# Fitting a minibinder to the Rossmann domain of ketol-acid reductoisomerase

How can a small helical protein grip a surface where oily side chains, exposed backbone and charged groups lie side by side? Covering nonpolar atoms is generally favorable, but a polar group stripped of its water needs a new partner. That is the problem facing a 73-residue minibinder on the N-terminal Rossmann domain of ketol-acid reductoisomerase (NADP(+)) from Listeria monocytogenes serovar 1/2a.

The target sequence is: TKVYYEDAVKNNALEGKTVAVIGYGSQGHAHSQNLRDNGNNVIIGIREGKSAESARNDGFDVYSVSEAADKADVIMILLPDETQGETYENEIKPNLKAGNSLVFAHGFNIHFDVINPPSDVDVFLVAPKGPGHLVRRTFVEGGAVPSLFAIYQDATGNARDTALSYAKGIGATRAGVIET

The binder starts as: DDNEAVHYYLLLADEYGREGNIEAIYRAARRERNFRDLEEFLRRLRRILRRFYRRNIGDDDDFEEWLRDVFGL

Predicted starting complex, target first:
């Protein structure tokens, strides 16, 4: 089993890219704030409502899911598994471009073919093993929860570098990123 | 090594255990390590996870929540 730490990421593959976090629940809150604190460009894709207001109050640019997907190079889906398929088909898929990264925190929809991405995008998993508030709190305190990662599709040749840079961006390389 | 063992259990939890299926994790673990029964497995698992948590994640206040979230315990 390969486990990666801070020294596995020499150059930030997210530099110059826009990361869209889709959803602003506990994981969305943690991913977005951790990535931003590490200097990455983060936008939020979400329906209007209380969570959208919360994201704005935290200082993020907030867009509809479709607009965020259109603007982003890296799209992290932090929606409940049962709602991801419809949102993906209606809002994300039409806006995917060759070379984009489609990122999940749970593998269910990929493993069970609920989501079938185009062949010209990278597809990977970055899955913190802990509740979102601990992902955020430990990051602020200088630590992290450990994470899993997996490369499902590497269209660009760079999917691994992008996945590990994302994991570092949320702090996971401090505690270990375990390849599955 | 505690880290190596915990990484192994995290992989098992991802594969088998998020829905509270600790018995499946136990059955998989038994193929590679000796445990008398499920009770011994849980006692040893909890002990090694607490040591790992203190060293790598945070203080004990949130350990029980983390354990429930990750392992369904």
């Amino acid at each position: 089993t390969k486990v990666y730490y801070e020294d596995a990421v020499k150059n930030n593959a997210l530099e110059g890219k826009t990361v869209a976090v889709i959803g602003y629940g506990s994981q969305g809150h943690a991913h977005s704030q951790n990535l931003r604190d590490n200097g990455n460009n983060v936008i939020i894709g979400i329906r209007e409502g209380k969570s959208a207001e919360s994201a704005r109050n935290d200082g993020f640019d907030v867009y509809s899911v479709s607009e965020a997907a259109d603007k982003a190079d890296v799209i992290m889906i932090l929606l409940p598994d049962e709602t991801q398929g419809e949102t993906y088909e209606n809002e994300i898929k039409p806006n995917l471009k060759a070379g984009n990264s489609l990122v999940f925190a749970h593998g269910f929809n990929i493993h069970f073919d609920v989501i079938n991405p185009p062949s010209d995008v990278d597809v990977f998993l970055v899955a913190p093993k802990g509740p979102g508030h601990l992902v955020r709190r430990t990051f602020v305190e200088g630590g992290a929860v450990p994470s899993l990662f997996a490369i499902y599709q590497d269209a660009t040749g760079n999917a691994r570098d992008t996945a590990l840079s994302y994991a570092k961006g949320i702090g996971a390389t401090r505690a270990g990123v375990i390849e599955t | 090594d505690d880290n190596e063992a915990v990484h192994y259990y995290l992989l098992l939890a991802d594969e088998y255990g998020r829905e509270g299926n600790i018995e499946a994790i136990y059955r998989a673990a038994r193929r590679e390590r000796n445990f008398r029964d499920l009770e011994e497995f849980l006692r040893r698992l909890r002990r090694i996870l607490r040591r790992f948590y203190r060293r790598n994640i945070g203080d004990d206040d949130d350990f029980e929540e983390w354990l429930r979230d990750v392992f369904g315990l």

All structures and binding changes here come from a computational model, and none is measured. Each trial mutates the best design so far, called the reference, and is compared with it.

## The target's strands and the surface around its Pro131

What is Leu11Ala likely to do to binding? Likely diminish it. Leu11, on the binder's first helix, rests against the target's Thr1, Ile178 and Thr180. Alanine keeps no lasting contact, and a new one between binder Arg18 and target His106 apparently fails to compensate. Leucine stays.

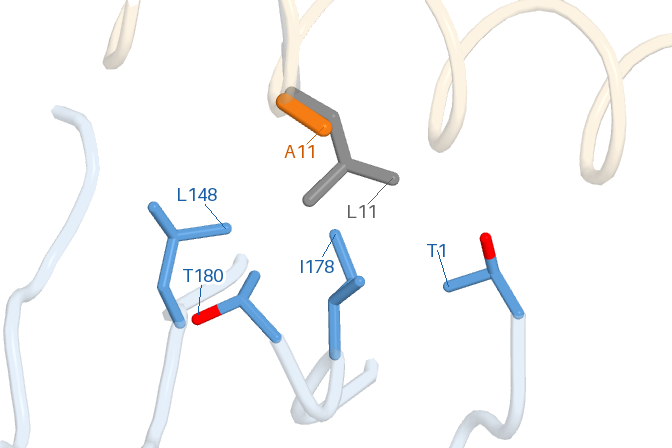
Leu11Ala is shown with the old side chain gray, the new one orange, and target Thr1, Ile178 and Thr180 blue. The close-ups each come from a single predicted structure, whose polar contacts are dashed; the discussion ignores those that don't recur across predictions.

Does Asp69Val help or harm binding? Neither, really, in the model. On the binder's fourth helix, both aspartate and valine lean on target Pro131. Removing the charge alone seems to offer little, and the reference stands.

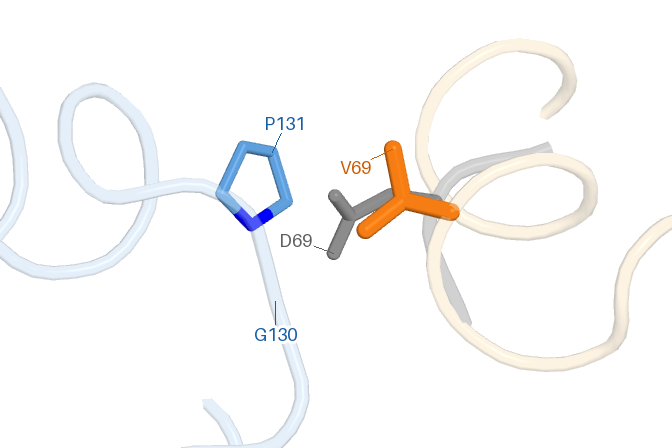
Asp69Val sits beside target Gly130 and Pro131.

True or false: would Asp62Asn cost the binder some binding? False; predicted binding is retained. This fourth-helix residue still touches target Leu134, while its salt bridge to target Arg137 becomes a hydrogen bond. A neutral partner of similar size appears sufficient, but without a gain, aspartate stays.

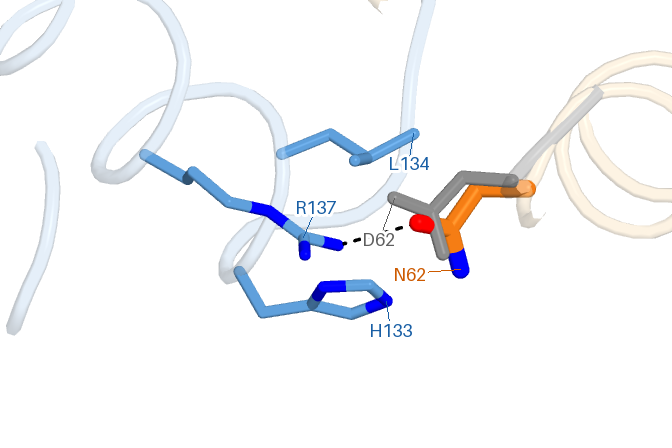
Asp62Asn appears with target His133, Leu134 and Arg137.

Should the Asp69Trp variant bind worse than the reference? No, it is predicted to bind better. Where aspartate meets only Pro131, tryptophan spreads across the target's Lys129, Gly130 and Pro131, although binder Leu10 loses contact with that lysine. Glycine leaves the loop's backbone exposed, which plausibly suits a flat ring. Trp69 joins the reference.

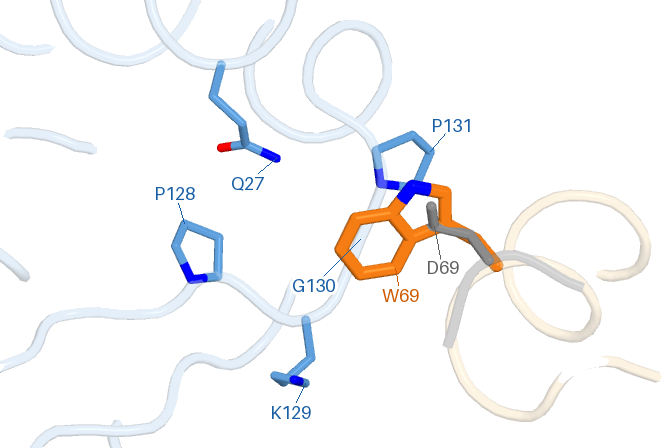
Asp69Trp lies by the target loop from Pro128 to Pro131.

How would you describe the impact of Leu11Met on binding? Negligible, the model suggests. Methionine reaches the same target residues as leucine, Thr1, Ile178 and Thr180, so a comparable nonpolar chain seems to serve equally well. The reference keeps leucine.

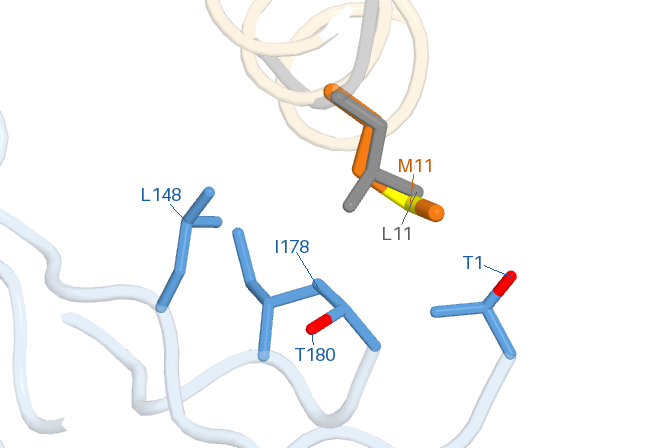
Leu11Met faces target Thr1, Ile178 and Thr180.

## The binder's third and fourth helices

Is binding enhanced by Trp66Phe together with Val70Trp? No, it is predicted to fall sharply. In the reference, binder Trp66 donates a hydrogen bond to the backbone of target Lys129, and binder Val70 touches that same residue. Phenylalanine cannot make the bond, and a new tryptophan may crowd the loop. However, the variant cannot be placed reliably on the target, and neither mutation can be singled out. Both are dropped.

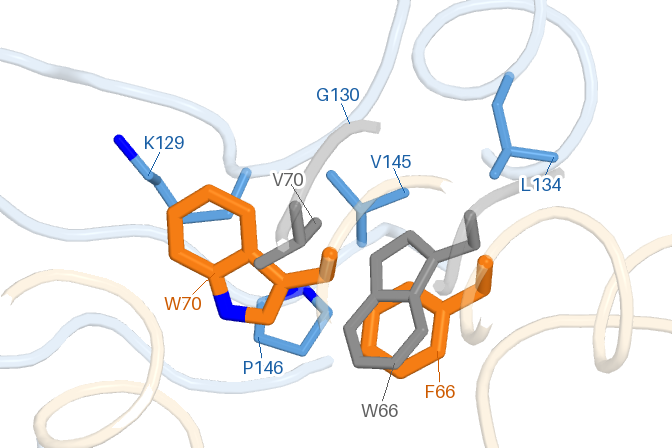
Trp66Phe and Val70Trp are drawn with target Lys129, Leu134 and Pro146.

What is Ile57Trp paired with Trp66Phe likely to do to binding? Likely diminish it greatly. On the binder's third helix, Trp57 keeps isoleucine's contacts with target Val145 and Pro146, adds Thr138 and Ala144, and hydrogen-bonds to the latter's backbone. Binder Phe66, though, loses the bond to target Lys129 and only grazes it and Leu134. Both rejected pairs share Trp66Phe, which casts suspicion on it without proving it responsible.

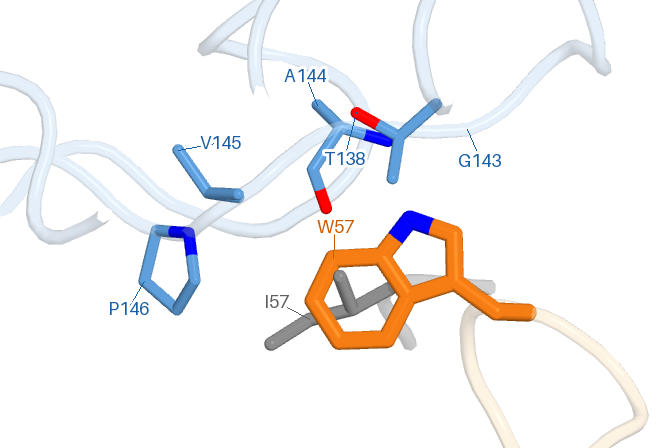
Ile57Trp is shown near target Thr138, Ala144, Val145 and Pro146, with the old binder laid onto the new pose.

Does Tyr53Arg help or harm binding? It harms it, by prediction. Tyr53, on the binder's third helix, merely brushes target Leu134, and arginine finds no stable partner. Yet the binder shifts, and its Leu10 leaves target Pro146 and Ile178. Tyrosine may support the binding geometry indirectly, and it is retained.

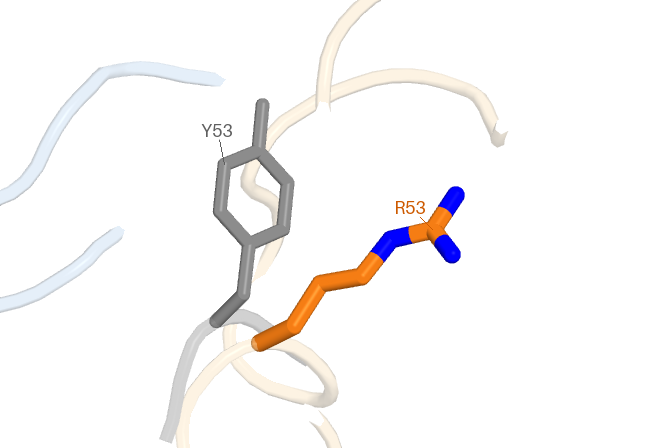
Tyr53Arg is shown with the old binder laid onto the new pose and no target residue near enough to draw.

True or false: would Trp69Ile give up some binding? True, a loss is predicted. Isoleucine keeps target Pro131 but releases Lys129 and Gly130, and binder Glu65 stops resting on target His133. Like valine, it seems too compact to span the loop, so Trp69 remains.

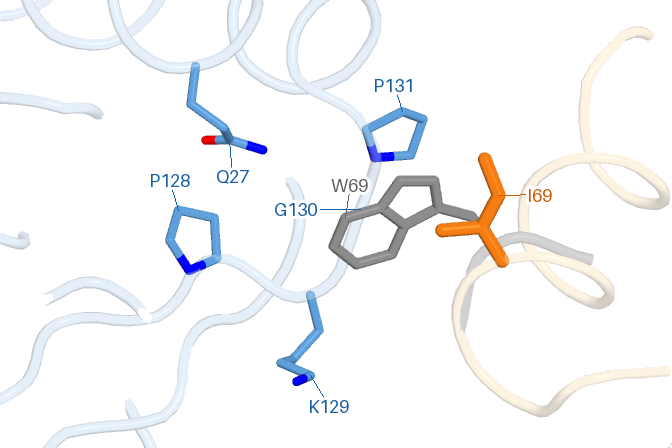
Trp69Ile appears beside target Lys129, Gly130 and Pro131.

Should Ile57Met bind worse than the reference? No, it is expected to bind far better. Methionine keeps target Val145 and trades Pro146 for Thr138, while its backbone hydrogen-bonds to target Arg137. Next door, binder Asn56 gains a backbone-to-backbone hydrogen bond with target Ala144 and a contact with Ala175. A flexible, unbranched chain may let this segment settle into place. Met57 is carried forward.

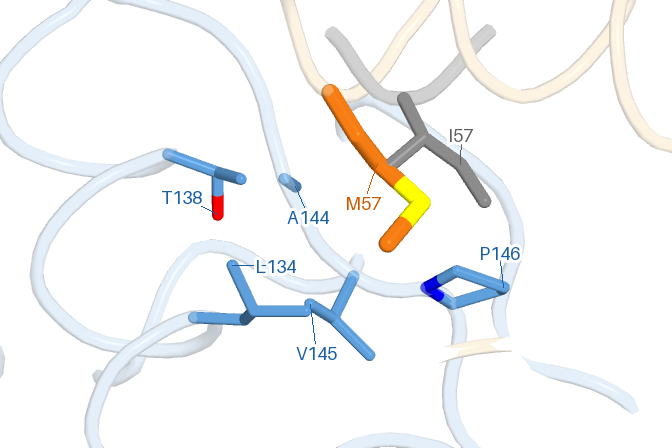
Ile57Met sits among target Thr138, Ala144, Val145 and Pro146.

What impact would you expect from Asp62Glu? A negative one, most likely. Glutamate preserves the salt bridge to target Arg137, but loses Leu134 and approaches the target's negatively charged Glu141. The binder also shifts, rearranging its first-helix contacts. Since asparagine is tolerated here, the extra length and charge repulsion are plausible causes. Asp62 stays.

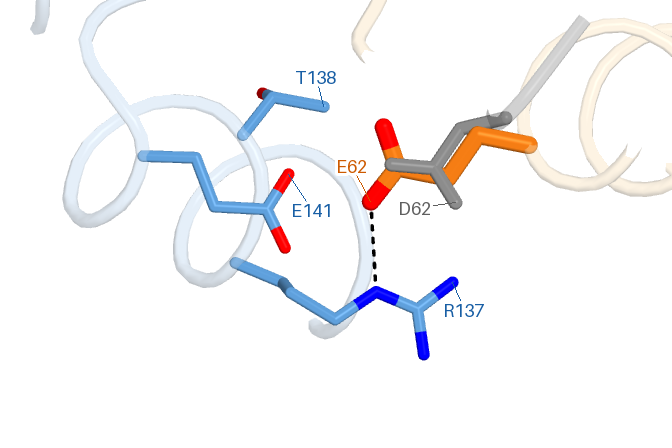
Asp62Glu is shown near target Arg137 and Glu141, with the old binder laid onto the new pose.

## The first helix and the target's loops

Is binding enhanced by Leu11Ala now that the binder carries Met57 and Trp69? No, the model again finds it diminished. Leucine contacts target Thr1 and Ile178, whereas alanine scarcely reaches Ile178. The gains elsewhere apparently do not replace this packing, so leucine is kept.

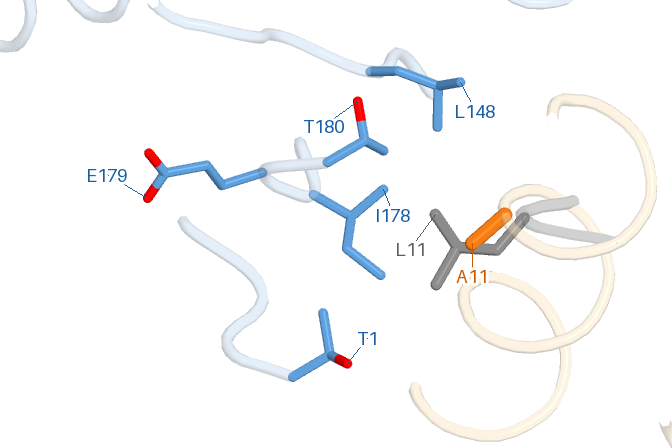
Leu11Ala is drawn opposite target Thr1, Ile178 and Thr180.

What is Trp69Phe likely to do to binding? Likely nothing. Phenylalanine covers target Lys129, Gly130 and Pro131 as tryptophan does, suggesting that an aromatic face matters more than the particular ring. The reference is unchanged.

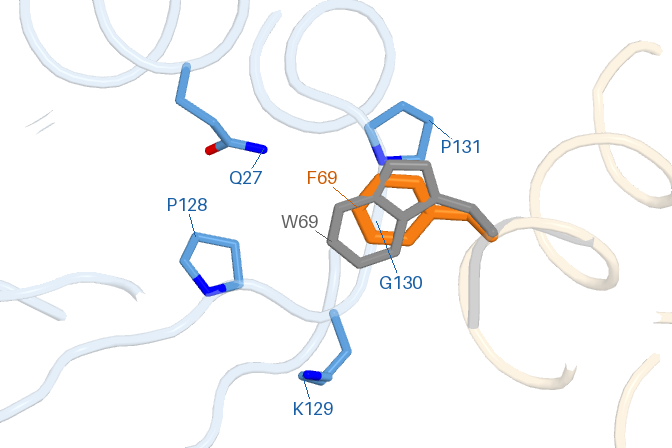
Trp69Phe lies alongside target Lys129, Gly130 and Pro131.

Do Leu11Phe and Val70Ala together help or harm? They harm predicted binding. Binder Phe11 keeps target Ile178 and exchanges Thr1 for Thr180, while Ala70 retains little of valine's contact with target Lys129. Either change could be responsible, and neither is adopted.

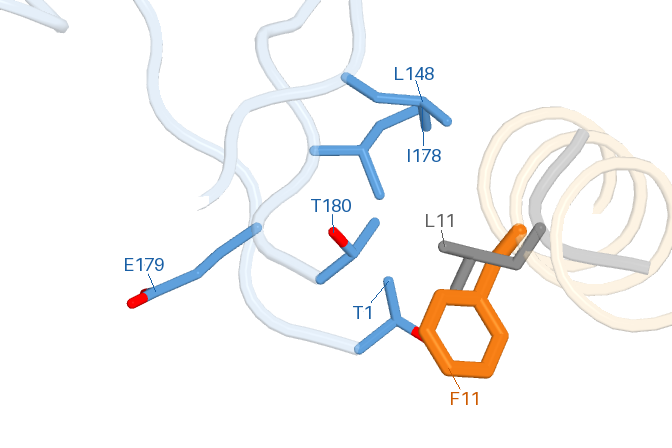
Leu11Phe appears with target Thr1, Ile178 and Thr180.

True or false: would His7Phe with Leu38Phe cost some binding? False; a gain is predicted. On the binder's first helix, Phe7 keeps histidine's contacts with target Val3 and Ile178 and adds Pro146 and Gly176. Binder Asn3 also gains a hydrogen bond to target Tyr5, and binder Met57 and Trp66 reach target Pro146. Position 38, on the binder's third helix, has no persistent target contact before or after. The contacts point toward Phe7, but an indirect contribution from Phe38 remains possible. Both enter the reference.

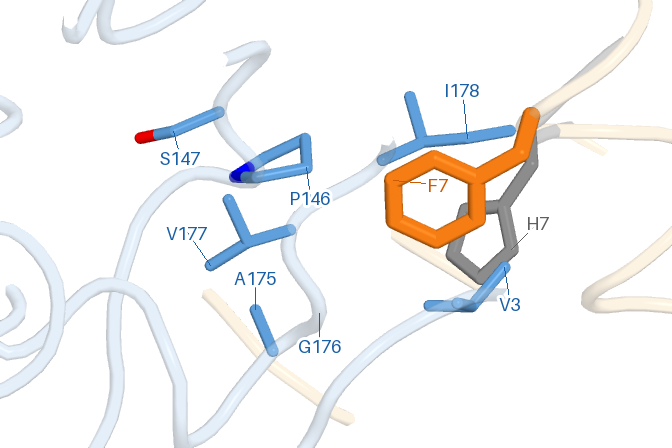
His7Phe faces target Val3, Pro146, Gly176 and Ile178.

Should a variant with Met57Ile and Glu65Val bind worse than the reference? Yes, far worse, according to the model. Binder Ile57 gains a backbone hydrogen bond with target Ala144, but binder Asn56 loses its own, and position 57 lets go of target Arg137 and Thr138. On the fourth helix, Val65 cannot replace glutamate's hydrogen bond to target His133. Undoing Ile57Met probably contributes, though each mutation's share is unknown. Both are discarded.

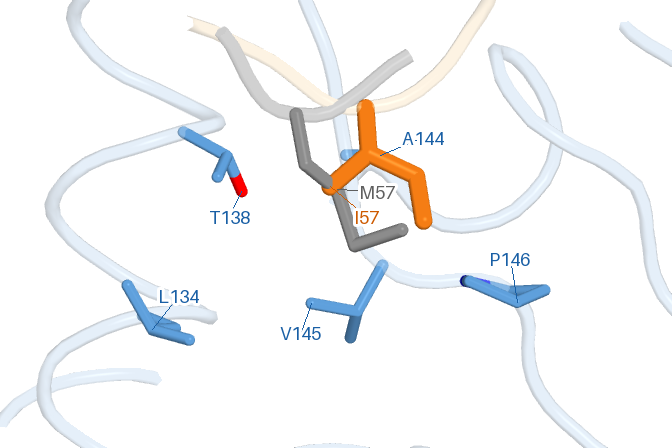
Met57Ile is drawn beside target Thr138, Ala144, Val145 and Pro146.

How would you describe the impact of Phe7Leu? Negative, most likely. Leucine holds target Val3 and Ile178 but, like histidine, misses Pro146 and Gly176. The hydrogen bond from binder Asn3 to target Tyr5 also disappears. This patch seems to reward the reach of a phenyl ring beyond mere oiliness, and Phe7 stays.

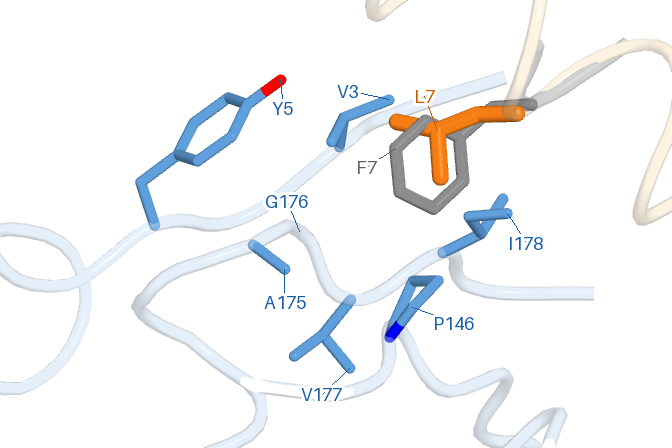
Phe7Leu appears with target Val3, Pro146, Gly176 and Ile178.

## The interface as a whole

The best design combines His7Phe, Leu38Phe, Ile57Met and Asp69Trp. It is predicted to bind far better than the starting design, with a confidently modelled interface.

Its sequence is: DDNEAVFYYLLLADEYGREGNIEAIYRAARRERNFRDFEEFLRRLRRILRRFYRRNMGDDDDFEEWLRWVFGL

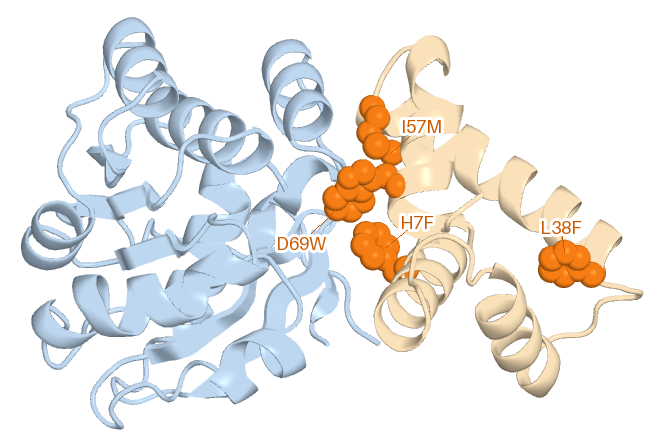
The final complex shows the target in pale blue and the binder in pale orange, with the changed side chains as orange spheres.

What, then, does this target want? The predictions favor phenylalanine at binder position 7, against target Val3, Pro146, Gly176 and Ile178, and tryptophan or phenylalanine at 69, across the target's Lys129 to Pro131 loop. They favor methionine at binder position 57, with backbone hydrogen bonds around it, leucine or methionine at 11, and a short polar residue, aspartate or asparagine, at 62 facing target Arg137.

They also support keeping the binder's hydrogen-bonding Trp66 and Glu65 and its nonpolar Val70, although that evidence comes only from paired mutations. In the binder, they discourage alanine at 11, leucine at 7, compact side chains at 69, glutamate at 62 and arginine at 53.